User: The target is the transcriptional regulatory protein BaeR from Lachnospiraceae, possibly a single domain of it.

Target sequence: MVGKSECTVTPTEFRLLKILAENKGKLLTYDVLLEQLWDCNGQFVDKHTLAVNINRLRKKIEDAEHKYISNVYGMGYQWVG

Starting nanobody, numbered sequentially: QVQLVESGGGLVQAGGSLRLSCAASGYISSHYIMGWFRQAPGKEREGVAAMFWGNGKTLYADSVKGRFTISRDKGKNTVYLQMDSLKPEDTATYYCAAIDTGPGGYGEFQWGQGTQVTVSS

This is the structural model for those sequences.
């Protein structure tokens, strides 16, 4: 049986998943992502908080055989997978 | 692209259960993410549960963990949302959603028309 994992995601993590997946193949800059997340949730989201949420989302959806989110150093994130 | 048809909504008392179905017409590749979103009046559409079609991995919003279960029947191209221990705050229009994230796939979410879930106290 292939192991299935169930993960709980925060509203921000779910929003990140949606935004990245619907823009697959496009670089989404830090500014674009911060503006989208801030406007939706009414929460302060800075670049550090964005990175934390991306990493948490990766740990929930990625494994050795399934990589979805690429960090484009100094610029932002991209759905590659 | 796929067309999505939801069913199973209705009126239920708090603590009750409902099972939503979403049938997809068309091919669902291993690159699809399918799931459920909901929208209450005056609020933004929010994610409820998602499933990576290829590996069966599931994700749940914090607010529904332990109460909702997403599942599928691959033979029927159908995804389900079992909703237990329903609360008035779960009242919303529930939308099935699908997106093909693969190379050359359609890059926009495909949405069903929605099914109403109303939970009375």
């Amino acid at each position: 049986m292939v192991g299935k994992s169930e993960c709980t995601v925060t509203p921000t993590e779910f929003r990140l998943l949606k935004i990245l997946a619907e823009n697959k193949g496009k670089l989404l800059t830090y500014d674009v992502l911060l503006e989208q997340l801030w406007d939706c949730n009414g929460q302060f989201v800075d670049k550090h908080t964005l990175a934390v949420n991306i990493n948490r989302l990766r740990k929930k959806i990625e494994d050795a055989e399934h990589k979805y989110i690429s960090n484009v150093y100094g610029m932002g994130y991209q759905w590659v997978g | 692209q796929v067309q999505l048809v939801e069913s199973g909504g209705g009126l239920v008392q708090a603590g009750g259960s409902l099972r939503l179905s979403c049938a997809a017409s068309g091919y669902i590749s291993s690159h699809y993410i399918m799931g459920w979103f909901r929208q209450a009046p005056g609020k933004e559409r929010e994610g409820v549960a998602a499933m990576f079609w290829g590996n069966g991995k599931t994700l749940y919003a914090d607010s529904v963990k332990g109460r909702f279960t997403i599942s599928r029947d691959k033979g029927k191209n159908t995804v389900y949302l079992q909703m237990d221990s329903l609360k008035p705050e779960d009242t919303a229009t529930y939308y099935c959603a699908a997106i093909d994230t693969g190379p050359g796939g359609y890059g926009e979410f495909q949405w069903g028309q929605g099914t109403q879930v109303t939970v009375s106290s």

Advisor: All structures and binding outcomes here are computed predictions that experiments would have to confirm.

User: What do M34L and L59I do to the nanobody?

Advisor: This mutant scores above the starting design and becomes the reference. Position 34 in CDR1 makes no stable target contact with either side chain. In CDR2, Ile59 keeps the target's Val9 and trades Ile61 for Cys7 and Phe14, while the binder's Lys57 gains a hydrogen bond to the target's Lys60 backbone. Isoleucine may suit this hydrophobic patch, though the two substitutions cannot be separated.

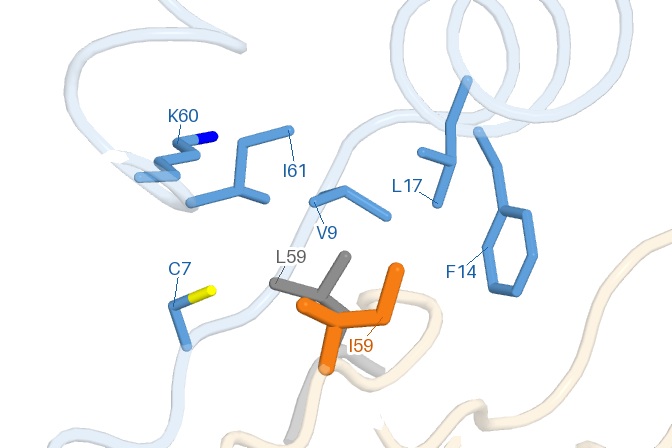
L59I beside target Cys7, Val9, Phe14 and Ile61, with the old side chain gray, the new one orange and target residues blue. These views use one predicted model apiece and draw its polar contacts as dashes; the text goes by what most predictions agree on, which may be fewer bonds.

User: How does G105N in CDR3 fare?

Advisor: It scores below the reference. Gly105 only grazes the target's Lys24, whereas Asn105 hydrogen-bonds to it through the backbone, and the binder's Asp62 picks up target Thr8. These gains do not explain the drop; perhaps the loop needs glycine's flexibility.

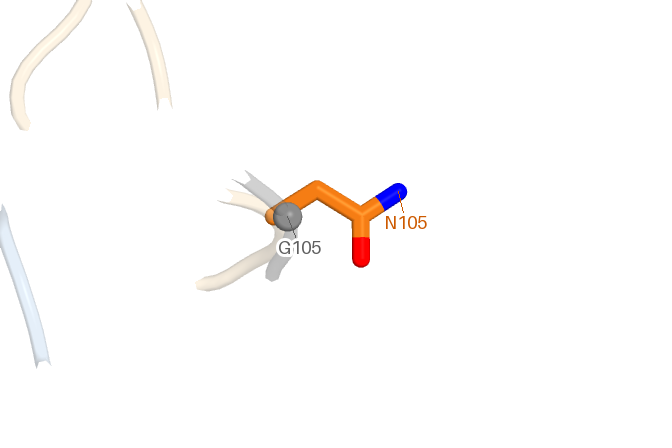
G105N, with no target residue near enough to draw.

User: And G104L with F109L, both in CDR3?

Advisor: The pair also lands below the reference. Phe109 rests against Lys18 and Glu22 on a target helix, but Leu109 reaches only Lys18. Position 104 loses its faint contact with target Lys24, and the binder's Asp100 loses its backbone hydrogen bond there. Either a smaller packing surface or a disturbed loop could be responsible.

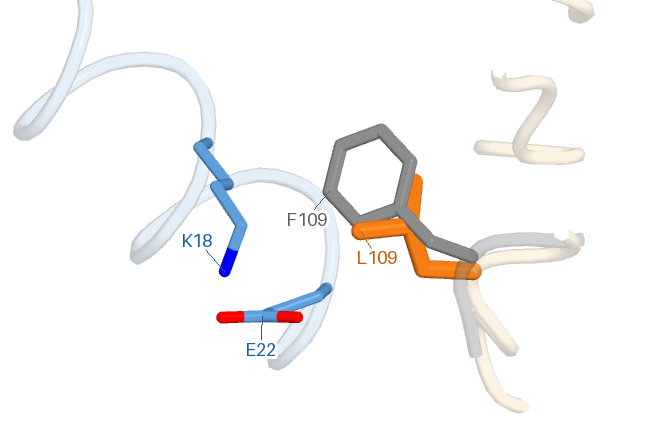
F109L next to target Lys18 and Glu22.

User: What about D100R and F109D?

Advisor: That mutant scores far below the reference, and no reliable binding arrangement emerges. Arginine puts a positive charge where Asp100 bonded to target Lys24, and aspartate replaces the ring beside target Glu22 with a negative one. Repulsion is plausible at either site.

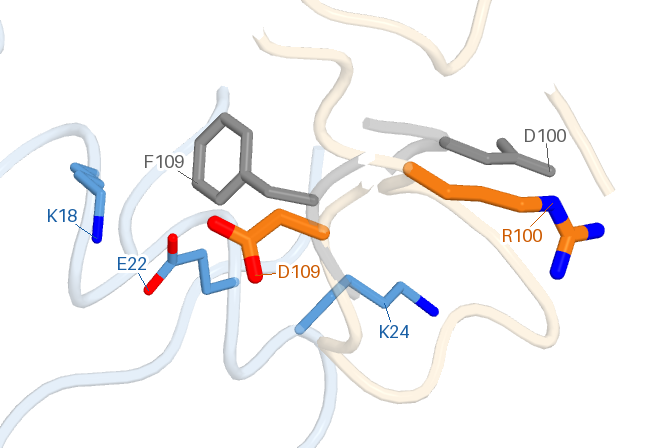
F109D and D100R with target Lys18, Glu22 and Lys24.

User: What happens with K57Q in CDR2?

Advisor: The score falls below the reference. Gln57 preserves the hydrogen bond to the target's Lys60 backbone, but packs against Ser5 instead of Ile61. Lysine's longer hydrocarbon stretch may cover that hydrophobic target residue better than a polar amide does.

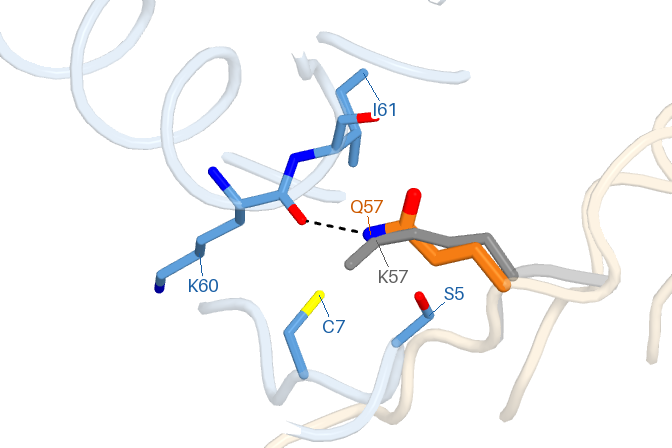
K57Q among target Ser5, Cys7, Lys60 and Ile61.

User: How about N55Y, in the same loop?

Advisor: It scores above the reference and takes its place. Asn55 touches the target's His66 and hydrogen-bonds with Lys4 and Tyr68. Tyr55 gives up those bonds, but packs against both His66 and Tyr68 and hydrogen-bonds to the target's Ile61 backbone. The binder's Lys57 also gains target Ser5. A ring with a polar tip seems well matched to this loop of the target.

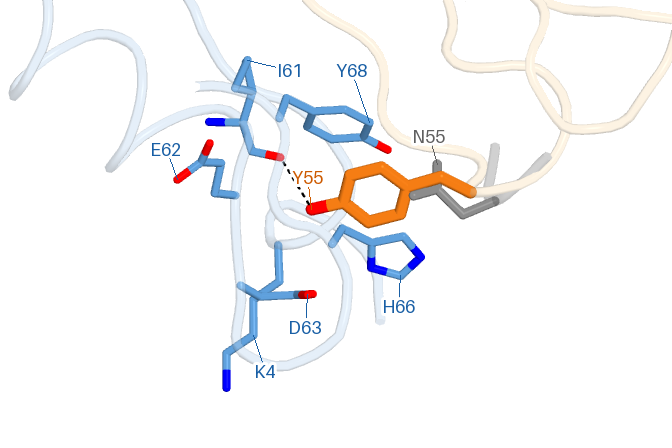
N55Y with target Lys4, Ile61, Asp63, His66 and Tyr68.

User: With Tyr55 in place, what do F52L and I99V do?

Advisor: They score about level with the reference, which stays. Phe52 in CDR2 spans the target's Ile61, Tyr68 and Trp79, while Leu52 retains only Tyr68. In CDR3, Val99 keeps target Ala21 but loses Glu22, and the binder's Tyr55 loses its bond to Ile61. New packing may compensate: binder Ile59 meets Leu17, and binder Thr101 meets Ala21 and Lys24.

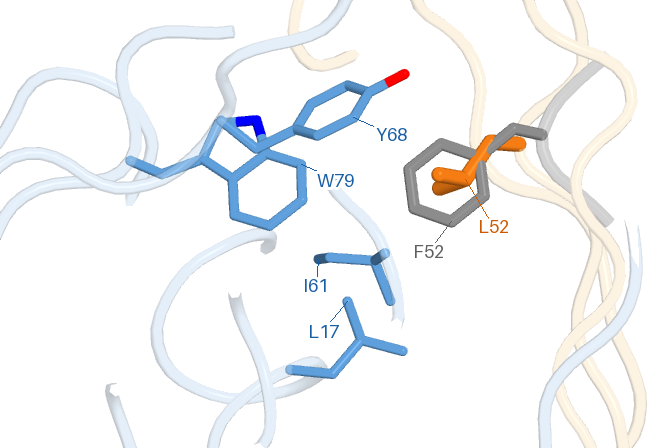
F52L near target Leu17, Ile61, Tyr68 and Trp79.

User: What if I59L is paired with D100E?

Advisor: The result is below the reference. In this model Ile59 contacts the target's Cys7, Val9 and Ile61, and leucine drops Cys7. Glu100 keeps the backbone bond to target Lys24. Lost packing could matter, but the longer acidic side chain may also carry a cost.

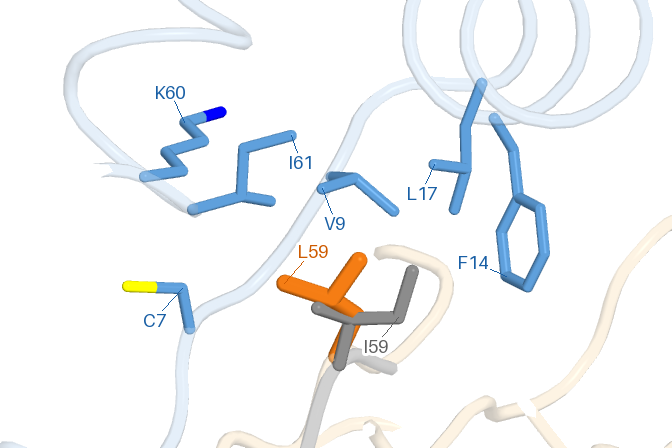
I59L with target Cys7, Val9 and Ile61.

User: And F52H together with Y106P?

Advisor: This pair scores far below the reference, with no dependable model of the complex. Histidine brings a polar ring to the site formed by target Ile61, Tyr68 and Trp79. Tyr106 only brushes target Lys24, but proline could distort CDR3. Either might be the cause.

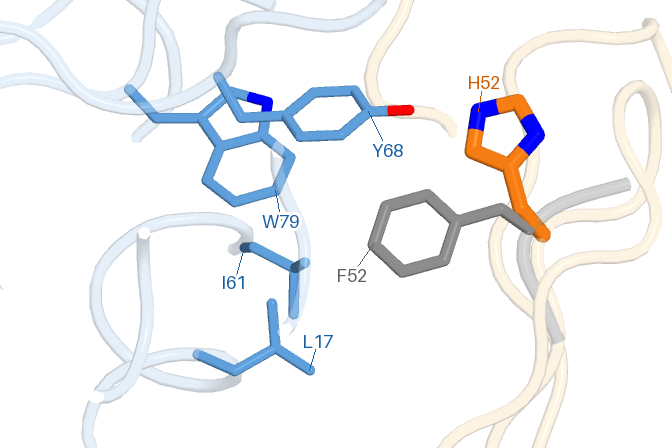
F52H facing target Ile61, Tyr68 and Trp79.

User: What does I59W do alone?

Advisor: It drops far below the reference, and the nanobody can no longer be placed with confidence. The space that isoleucine fills among target Cys7, Val9 and Ile61 is probably too tight for tryptophan's double ring.

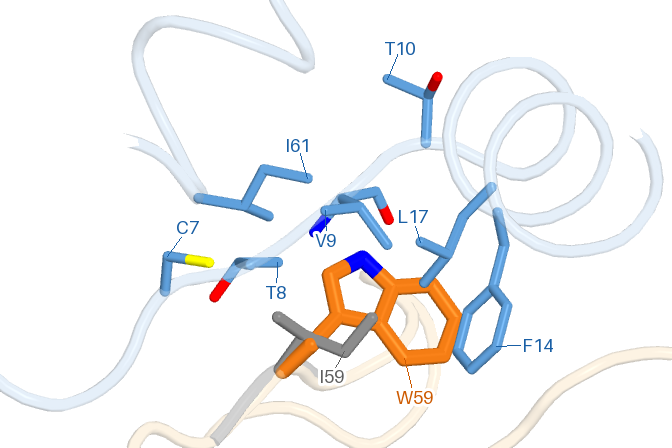
I59W laid onto the reference structure, among target Cys7, Val9, Phe14, Leu17 and Ile61.

User: How does T58A with I59L compare?

Advisor: It scores about the same as the reference and is not kept. Ala58 in CDR2 loses threonine's side-chain bond to target Ser5 and touches Glu6, but the backbone pairing with Ser5 and Cys7 survives, as expected for bonds that need no particular side chain. Leu59 again loses Cys7, so that loss need not lower the score. The bond to target Lys24 shifts from binder Gly105 to Gly104.

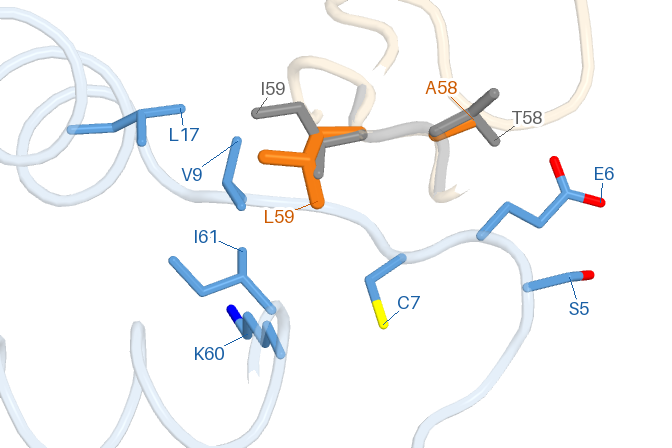
I59L and T58A along target Ser5, Glu6, Cys7 and Val9.

User: What comes of G105S and F109E?

Advisor: The mutant sits far below the reference. Ser105 retains the backbone bond to target Lys24, and the binder's Thr101 adds another. Glu109 forms a salt bridge with target Lys18 but lies close to the like-charged Glu22. Repulsion and the missing ring may outweigh the bridge, though losing glycine could contribute.

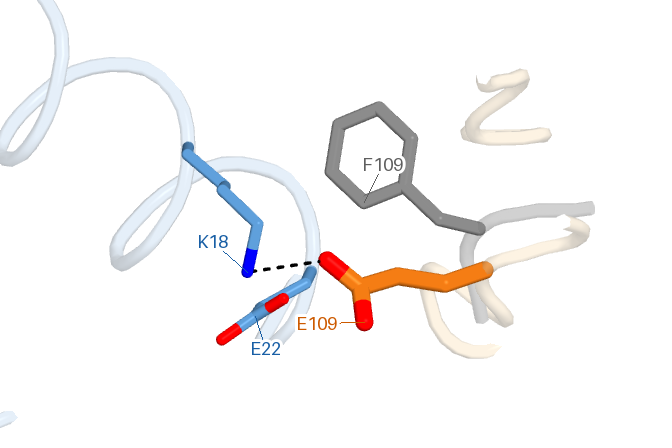
F109E beside target Lys18 and Glu22.

User: And A50G with Y55R in CDR2?

Advisor: Together they score below the reference. Position 50 hardly meets target Phe14 either way. Arg55 keeps the Ile61 backbone bond and His66 contact, adds a salt bridge to target Asp63, and hydrogen-bonds to Tyr68 instead of packing on it. Meanwhile binder Phe52 loses Trp79 and binder Ile59 loses Val9. The polar gains apparently fail to offset the packing lost through one or both substitutions.

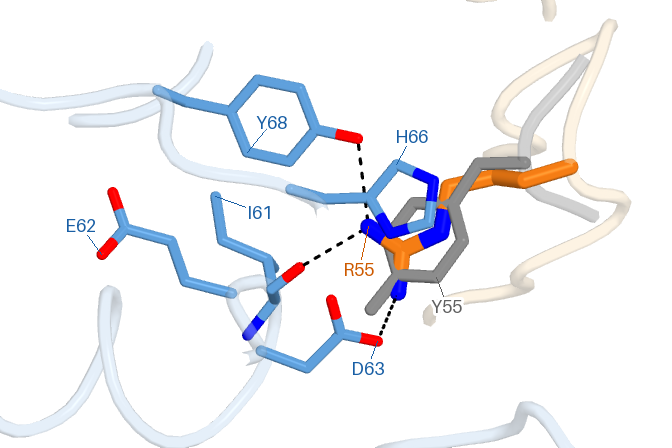
Y55R with target Ile61, Asp63, His66 and Tyr68.

User: What is the effect of D100N?

Advisor: It scores on a par with the reference, which is unchanged. Asn100 loses the backbone bond to target Lys24 and just skims it, suggesting that neither this bond nor the negative charge is essential.

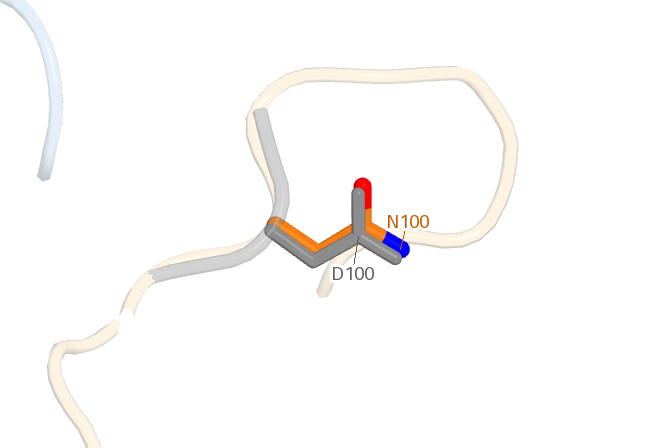
D100N, with no target residue within drawing range.

User: And F52I?

Advisor: That substitution scores far below the reference. Ile52 keeps target Tyr68 but loses Ile61 and Trp79, and binder Tyr55 loses its Ile61 bond. Binder Lys57 and Thr101 pick up Ile61 and Ala21, respectively. The F52L mutant had similar losses yet held level, so contacts alone do not explain the gap. Isoleucine's branching near the backbone may fit poorly, or I99V may have helped that mutant.

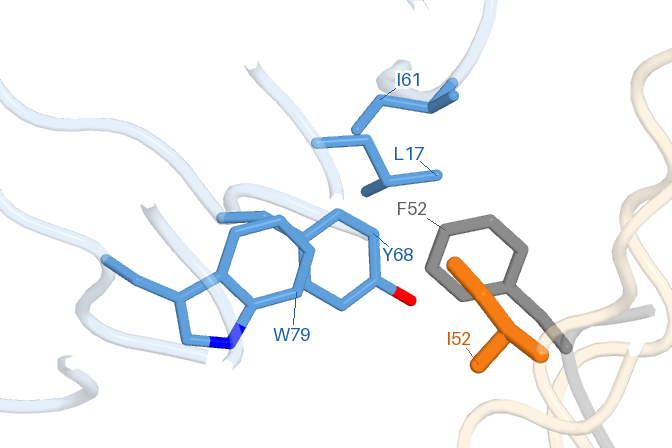
F52I near target Leu17, Ile61, Tyr68 and Trp79.

User: What about K57L with I59V?

Advisor: This mutant scores above the reference and replaces it. Leu57 gives up lysine's hydrogen bonds to the target's Lys4 and Lys60 backbone, keeps Ser5 and Cys7, and adds Glu6 and Ile61. The smaller Val59 holds Cys7 and Val9 while releasing Ile61, and the binder's Ala61 now meets target Phe14. The two may share this surface more snugly, although neither is tested alone.

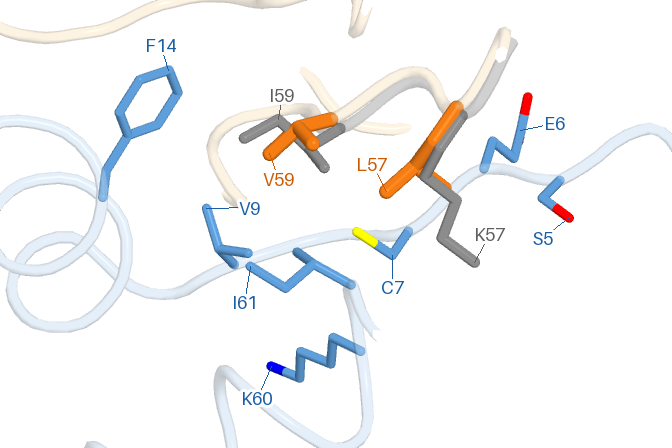
K57L and I59V against target Ser5, Glu6, Cys7, Val9, Phe14 and Ile61.

User: Which design comes out best overall?

Advisor: That last mutant, which carries M34L, N55Y, K57L and L59V relative to the start. It scores far above the starting design, and its interface is predicted with confidence.

Final sequence: QVQLVESGGGLVQAGGSLRLSCAASGYISSHYILGWFRQAPGKEREGVAAMFWGYGLTVYADSVKGRFTISRDKGKNTVYLQMDSLKPEDTATYYCAAIDTGPGGYGEFQWGQGTQVTVSS

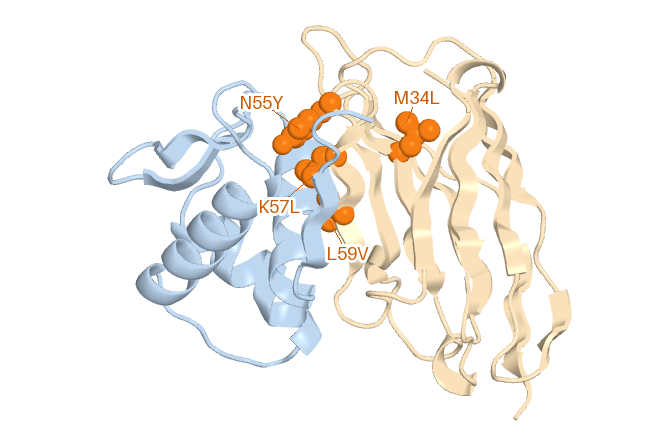
The final complex, with the target pale blue, the binder pale orange and side chains that differ from the start as orange spheres.

User: So what does this target want from a binder?

Advisor: The predictions favor an interface centered on CDR2 and the adjoining framework, where binder Thr58, Tyr60 and Asp62 pair through their backbones with the target strand from Ser5 to Val9. Beside that strand, they favor compact hydrophobic side chains, with leucine at binder position 57 and valine at 59 the best combination seen. Phe52 bridges the target's Ile61, Tyr68 and Trp79, while Tyr55 packs against His66 and Tyr68 and hydrogen-bonds to the Ile61 backbone and Asp63.

In CDR3, they favor keeping Phe109 across target Lys18 and Glu22, and the glycines near target Lys24, though most of that evidence comes from paired substitutions. Binder position 100 tolerates losing its charge.

The clearest things to avoid in the binder are tryptophan at 59, isoleucine at 52, glutamine at 57 and asparagine at 105, with acidic residues at 109 also suspect. Here, a new salt bridge or hydrogen bond does not by itself improve predicted binding, while the better designs tend to add close-fitting packing.